# Mutating a nanobody against a Ferruginibacter response regulator

The target is a response regulator transcription factor from Ferruginibacter.

Target sequence: MTTILIVDDEPDLLRMVSIALSLENFETLTAATKNQAVAILHHAIPDLIILDVNLSGHDGRDFCKELKSNTAFKHIPVLLYSADQQKLADFELCNADAVLAKPFDIWQLTATVKRLAIKVRLT

Starting nanobody, numbered sequentially: QVQLQESGGGLVQAGGSLRLSCAASGSIISNKPMGWYRQAPGKQREFVAISNSMFAIYAGSVKGRFTISRDNAKNTVYLQMNSLEPEDTAVYYCNVHIGKTQYWGQGTQVTVSA

Modelled complex:
Amino acid sequence: MTTILIVDDEPDLLRMVSIALSLENFETLTAATKNQAVAILHHAIPDLIILDVNLSGHDGRDFCKELKSNTAFKHIPVLLYSADQQKLADFELCNADAVLAKPFDIWQLTATVKRLAIKVRLT
Amino acid sequence: QVQLQESGGGLVQAGGSLRLSCAASGSIISNKPMGWYRQAPGKQREFVAISNSMFAIYAGSVKGRFTISRDNAKNTVYLQMNSLEPEDTAVYYCNVHIGKTQYWGQGTQVTVSA
């Protein structure tokens, strides 16, 4: 069972992304803040993290750097998404594995998640 | 308990249109994901469309032909079905997600004749 952690402070988007992934038979864990995401990571290691760049006064790119520098989490793929195209353009600086511009459709989201989750399953 | 009542189904010629309605009672659904699934004879129930207050998601087979909309004052979701094809023949079920629980209506029959 592939588990996706979704970190986004916009509750309507968070719920809809969770539902879309559940329709594709992924399990989802959701966090509205960085602190909630960290609390989840103390108890569960997801197969992929979806992370909003604008996260209630935190920069999701900085959180991605933290995750990628931590031995316990650095192997987890990170998909960043944002409506700010310029913030997505430097995603390699935080070692994110992929980016997705808002607005997106469900096929863009699920295709990207499947691609990244298959990579994790092979390792 | 949440109760869902579908209406607006019926018989229509291919190329025609129908508008389904689903009225919810027992809970306010304004930001809750609510939508439509369908089940054709001998087939598994399949996703059609779902929305909340900001976003809508459609199955590929209906994108561009069907439109989901909401009237939060009436606690109701709608499915406008245009350019209907015989393959759209099914029982259409409304659902709502509240927490981890899904609630379902009893279904309304849509039949599209050639």

All structures and binding outcomes here are computed predictions, not experimental measurements.

## I50R+Y58R

I50R+Y58R is predicted to bind worse than the starting design, which remains the current lead. Binder Ile50 in CDR2 rests against target Met16 and Ile19, while binder Tyr58 only grazes target Ile106. The variant has no reliable pose, but a charged arginine probably suits the greasy patch under position 50 poorly.

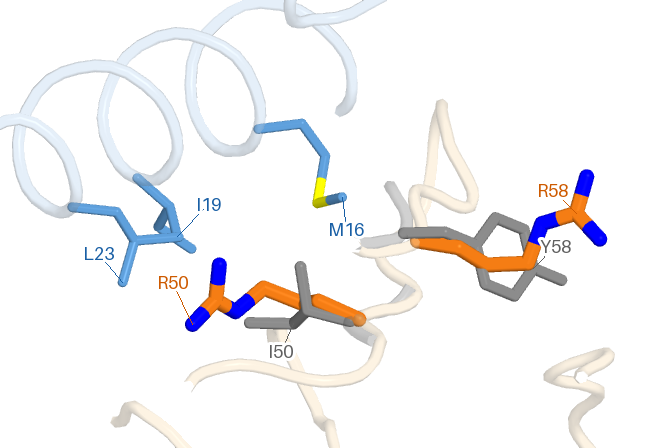
I50R+Y58R on the earlier pose near target Met16, Ile19 and Leu23, with old side chains gray, new ones orange and target residues blue. Dashes in these pictures mark polar contacts in a single prediction; a bond that most other predictions lack is treated as absent in the text.

## P33F+I57W+H97M

The calculation disfavors P33F+I57W+H97M. These sites span all three CDRs: Pro33 touches target Arg15, Met16 and Ile19, Ile57 bridges target Met16 and Ile106, and His97 meets target Ile19. The large rings may crowd this surface, though the variant cannot be placed confidently.

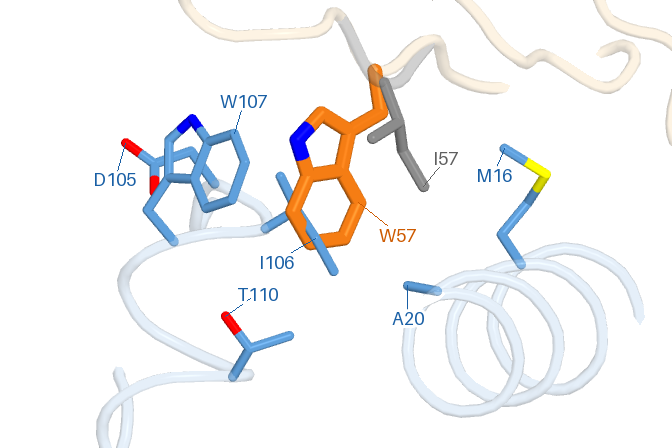
I57W on the earlier pose, near target Met16, Ala20 and Ile106.

## I50R+Y58F

I50R+Y58F is expected to be a weaker binder than the start, and its pose is uncertain. Even with a conservative change at binder position 58, the arginine variant loses, which adds to the suspicion that target Met16 and Ile19 prefer a nonpolar partner.

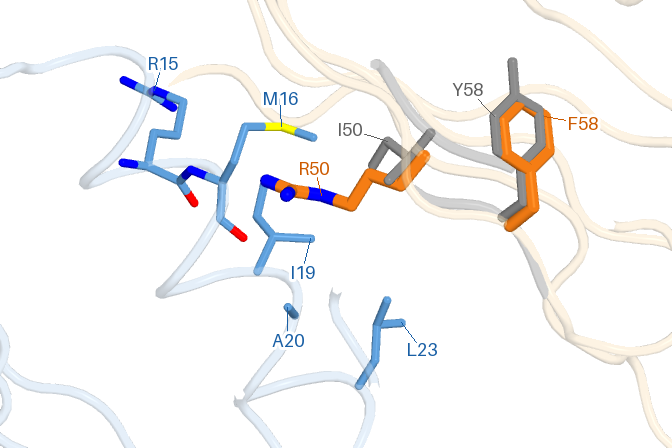
I50R+Y58F on the earlier pose, near target Arg15, Met16 and Ile19.

## Y58F+K100D

Y58F+K100D is predicted to bind better and becomes the current lead. Binder residue 58 trades a faint contact with target Ile106 for one with Trp107, and CDR3 residue 100 makes no steady contact before or after. Its neighbor Gly99 gains a backbone hydrogen bond to target Arg15. Reversing the charge might help the loop approach that arginine, but neither mutation is tested alone.

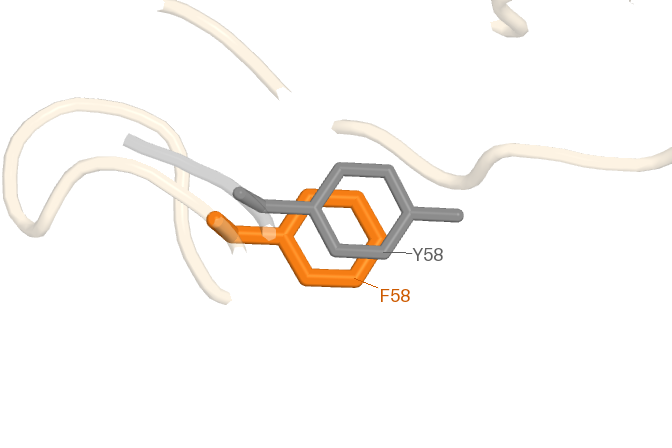
Y58F, with no target residue close enough to draw.

## N52P+I57V+H97R

N52P+I57V+H97R is strongly disfavored by the calculation. In the current lead, Asn52 hydrogen-bonds to the backbone of target Asp12, Ile57 covers target Met16, Ala20 and Ile106, and His97 touches target Ile19. No dependable pose emerges. Losing the amide, shortening a hydrophobic side chain and adding charge could each contribute.

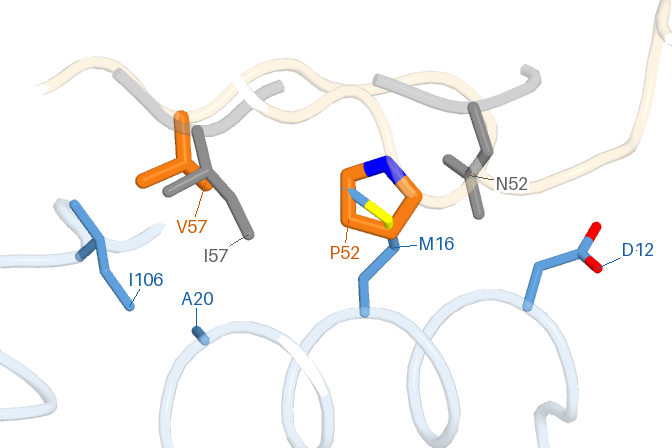
N52P+I57V on the earlier pose, near target Asp12, Met16 and Ile106.

## N52F+A59W

Predicted binding is far worse for N52F+A59W. Phenylalanine cannot reproduce the hydrogen bond from binder Asn52 to target Asp12, and tryptophan adds bulk at a CDR2 site with no steady contact. With the placement uncertain, the cause stays open.

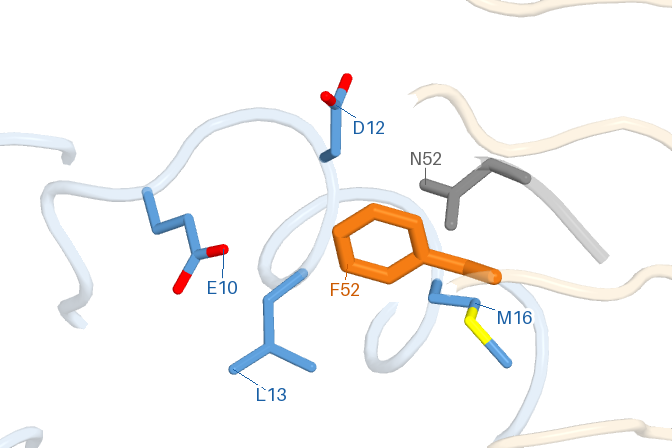
N52F near target Glu10, Asp12, Leu13 and Met16.

## P33L+F58Y+G99K

P33L+F58Y+G99K is expected to be a much weaker binder. It alters both binder Pro33, which lies against the target helix, and Gly99, whose backbone bonds to target Arg15, along with the peripheral Phe58. Losing glycine's flexibility may disturb CDR3, but there is no trustworthy pose to check.

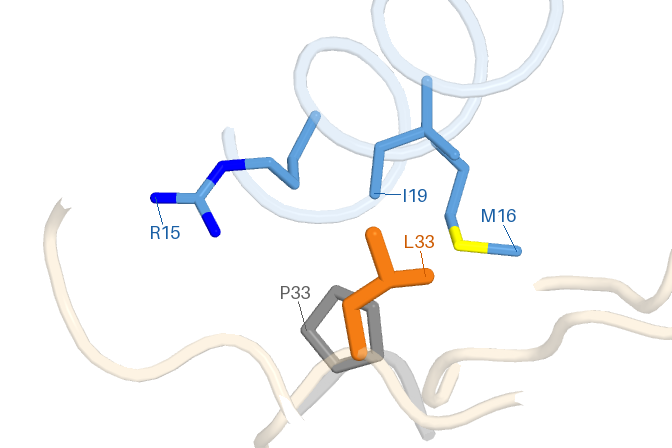
P33L on the earlier pose, near target Arg15, Met16 and Ile19.

## F55N+H97Q

The calculation favors F55N+H97Q, making it the current lead. Binder Phe55 lies against target Leu13, Met16 and Phe104, whereas Asn55 hydrogen-bonds to the backbone of target Phe104 and Ile106. A small amide plausibly suits the backbone groups available along this loop. Binder residue 97 leaves target Ile19 and merely brushes Pro11, Asp12 and Arg15.

The whole pose also shifts. Binder Lys32 gains a salt bridge to target Asp12, and binder Pro33 moves onto that aspartate, away from Arg15 and Ile19. Framework Tyr37 now bonds to target Arg15, while binder Gly99 lets go. The benefit may come from this wider rearrangement.

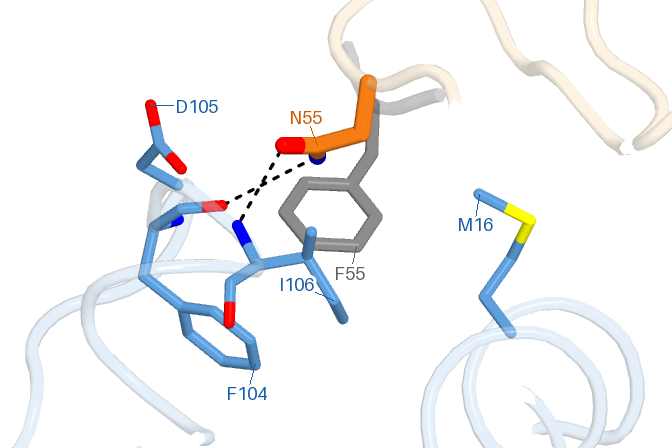
F55N with the old binder laid onto the new pose, near target Met16, Phe104 and Ile106.

## M54P+N55R+A59I

M54P+N55R+A59I is predicted to bind far worse. In the current lead, Met54 sits against target Pro103 and Phe104, Asn55 bonds to the adjacent target backbone, and Ala59 skims target Leu23. The variant has no reliable pose, though proline and a long arginine could well spoil this CDR2 fit.

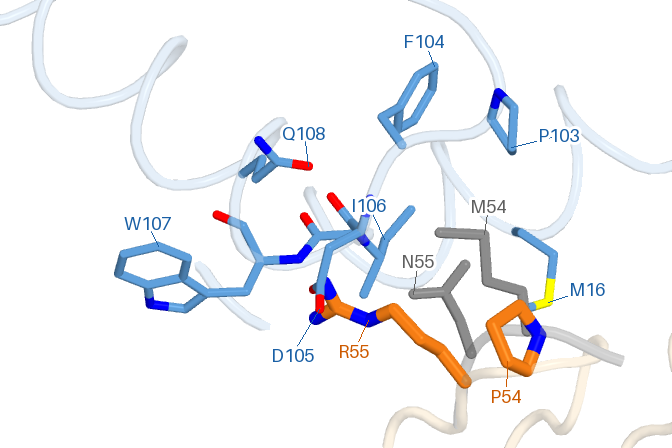
M54P+N55R on the earlier pose, near target Pro103, Phe104 and Ile106.

## P33L+N52Y

P33L+N52Y is expected to be a stronger binder and takes over as the current lead. Binder Leu33 keeps proline's contacts with target Asp12 and Met16, adding Arg15 and a backbone hydrogen bond to Asp12. Where binder Asn52 hardly reaches target Met16, Tyr52 covers Asp12, Leu13 and Met16 and bonds to Glu10. Binder Gln97 now engages target Asp12 and Arg15, although the Lys32 salt bridge goes.

P33L and an aromatic residue 52 both appeared in earlier losers. The shifted pose may make room for them, but their companion mutations also differ.

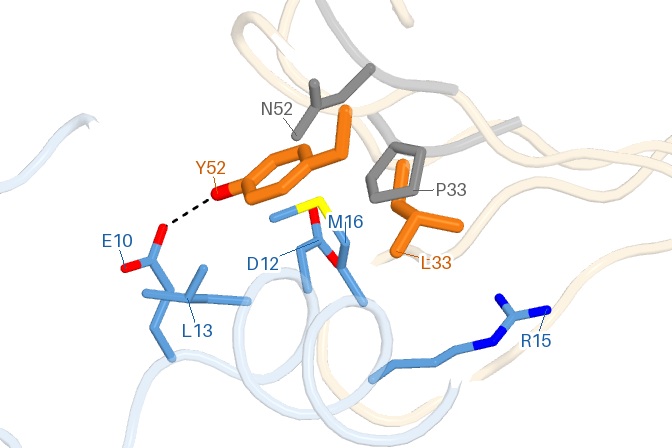
P33L+N52Y near target Glu10, Asp12, Leu13, Arg15 and Met16.

## K32H+Y52H

The calculation heavily disfavors K32H+Y52H. Binder residue 32 only grazes target Asp12 either way. His52 retains target Asp12 and Met16 but loses Leu13 and the Glu10 bond, and binder Gln97 slips off Asp12. The smaller ring probably covers too little of the helix.

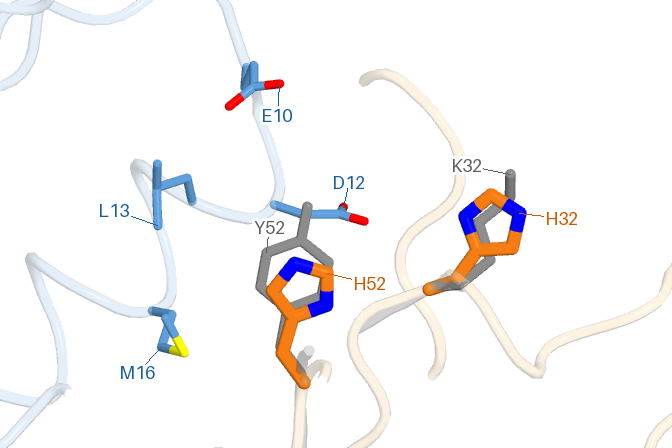
K32H+Y52H near target Glu10, Asp12, Leu13 and Met16.

## K32R+L33F

K32R+L33F is predicted to bind much worse. Binder Lys32 is marginal, but Leu33 nestles among target Asp12, Arg15 and Met16. Both Phe33 variants so far lack a confident placement, suggesting that a rigid ring fits badly, although neither isolates it.

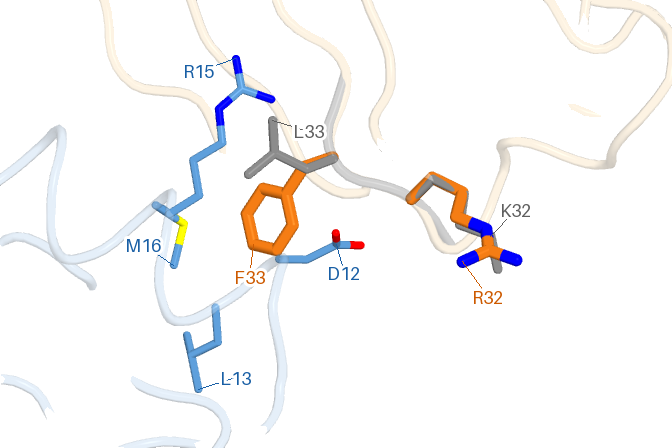
K32R+L33F on the earlier pose, near target Asp12, Arg15 and Met16.

## L33N+I50N

Far weaker binding is expected from L33N+I50N. Both binder positions lose target Met16, and binder Met54 leaves target Pro103 and Phe104. Binder Asn33 bonds to the backbone of target Asp12, the Lys32 salt bridge returns, and Ile57 reaches target Ile19 and Leu23. These gains apparently cannot replace the nonpolar cover around Met16 and the loop.

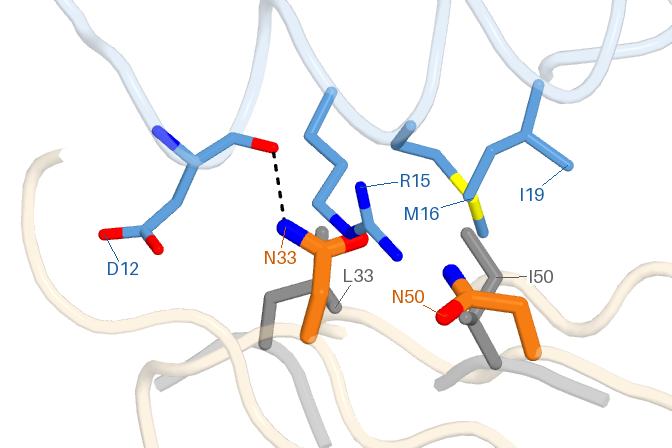
L33N+I50N near target Asp12, Arg15, Met16 and Ile19.

## N55G+Q102R

N55G+Q102R is sharply disfavored by the calculation. Glycine lacks the amide that binder Asn55 offers to the backbone of target Phe104 and Ile106. In CDR3, Gln102 hydrogen-bonds to target Arg15, which another arginine could repel. Both explanations are tentative because the pose is unresolved.

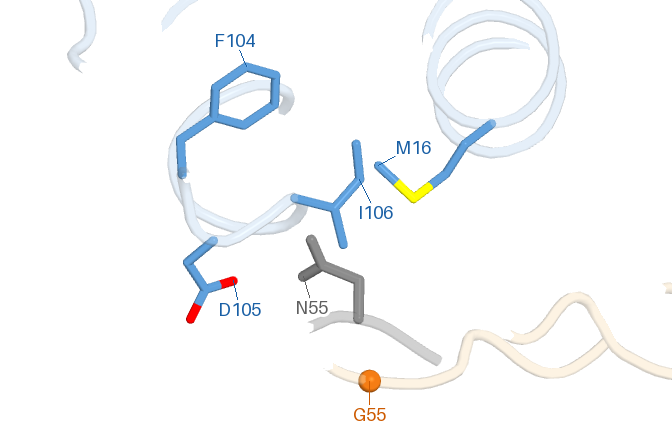
N55G on the earlier pose, near target Met16, Phe104 and Ile106.

## M34V+A56L+F58Y

M34V+A56L+F58Y is predicted to bind better and is carried forward as the current lead. Binder positions 34 in CDR1 and 56 in CDR2 make no steady target contact before or after, and residue 58 brushes target Leu23 in both. The contacts do not explain the gain, which might reflect loop shape.

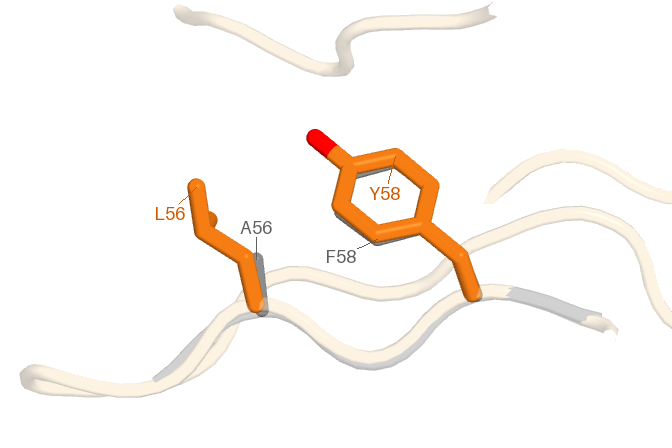
A56L+F58Y, with no target residue close enough to draw.

## Y52I+D100T

Y52I+D100T is expected to be a weaker binder, so the current lead stands. Binder Ile52 keeps target Asp12 and Met16 but misses Leu13. Binder Thr100 settles against target Pro11, and Gln97 gains hydrogen bonds to target Pro11 and Asp12. As with His52, the lost reach to Leu13 may be the cost.

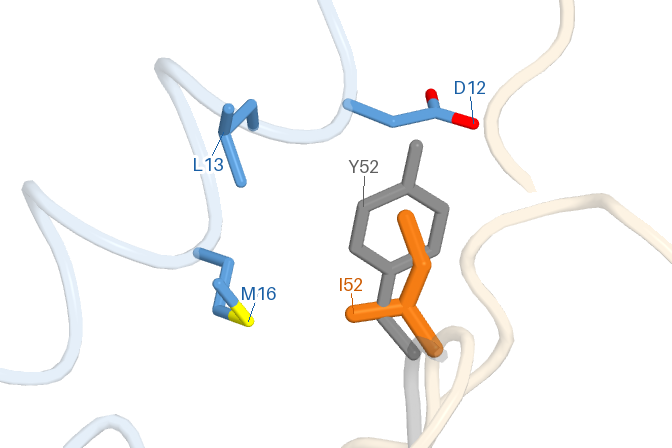
Y52I near target Asp12, Leu13 and Met16.

## What this target wants

The best design is the M34V+A56L+F58Y variant, predicted to bind far better than the start, with a confidently modelled interface. Overall it carries P33L+M34V+N52Y+F55N+A56L+H97Q+K100D, with position 58 back to tyrosine.

Final sequence: QVQLQESGGGLVQAGGSLRLSCAASGSIISNKLVGWYRQAPGKQREFVAISYSMNLIYAGSVKGRFTISRDNAKNTVYLQMNSLEPEDTAVYYCNVQIGDTQYWGQGTQVTVSA

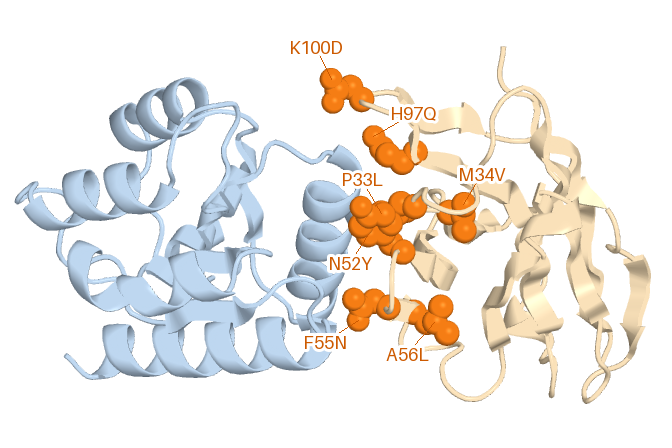
The final complex, with the target pale blue, the binder pale orange and side chains that differ from the start as orange spheres.

The predictions favor a hydrophobic collar around target Met16: aliphatic Leu33, Ile50 and Ile57 on the binder, plus a Tyr52 ring that also reaches target Leu13. Its bond to target Glu10 is absent from the final model, so coverage may matter more. Framework Phe47 extends the patch over target Ile19 and Leu23.

At the target loop, they favor nonpolar binder Met54 against Pro103 and Phe104, and the small Asn55 amide bonding to the backbone of target Phe104 and Ile106. Target Arg15 is met by neutral hydrogen-bonding partners, namely binder Tyr37, Asn95, Gln97 and Gln102.

They disfavor variants with phenylalanine or asparagine at binder position 33, charged or polar residues at 50, smaller replacements for Tyr52, proline at 52 or 54, loss of Asn55, or arginine at 97 or 102. Every mutation was tried with others, so these preferences remain inferences.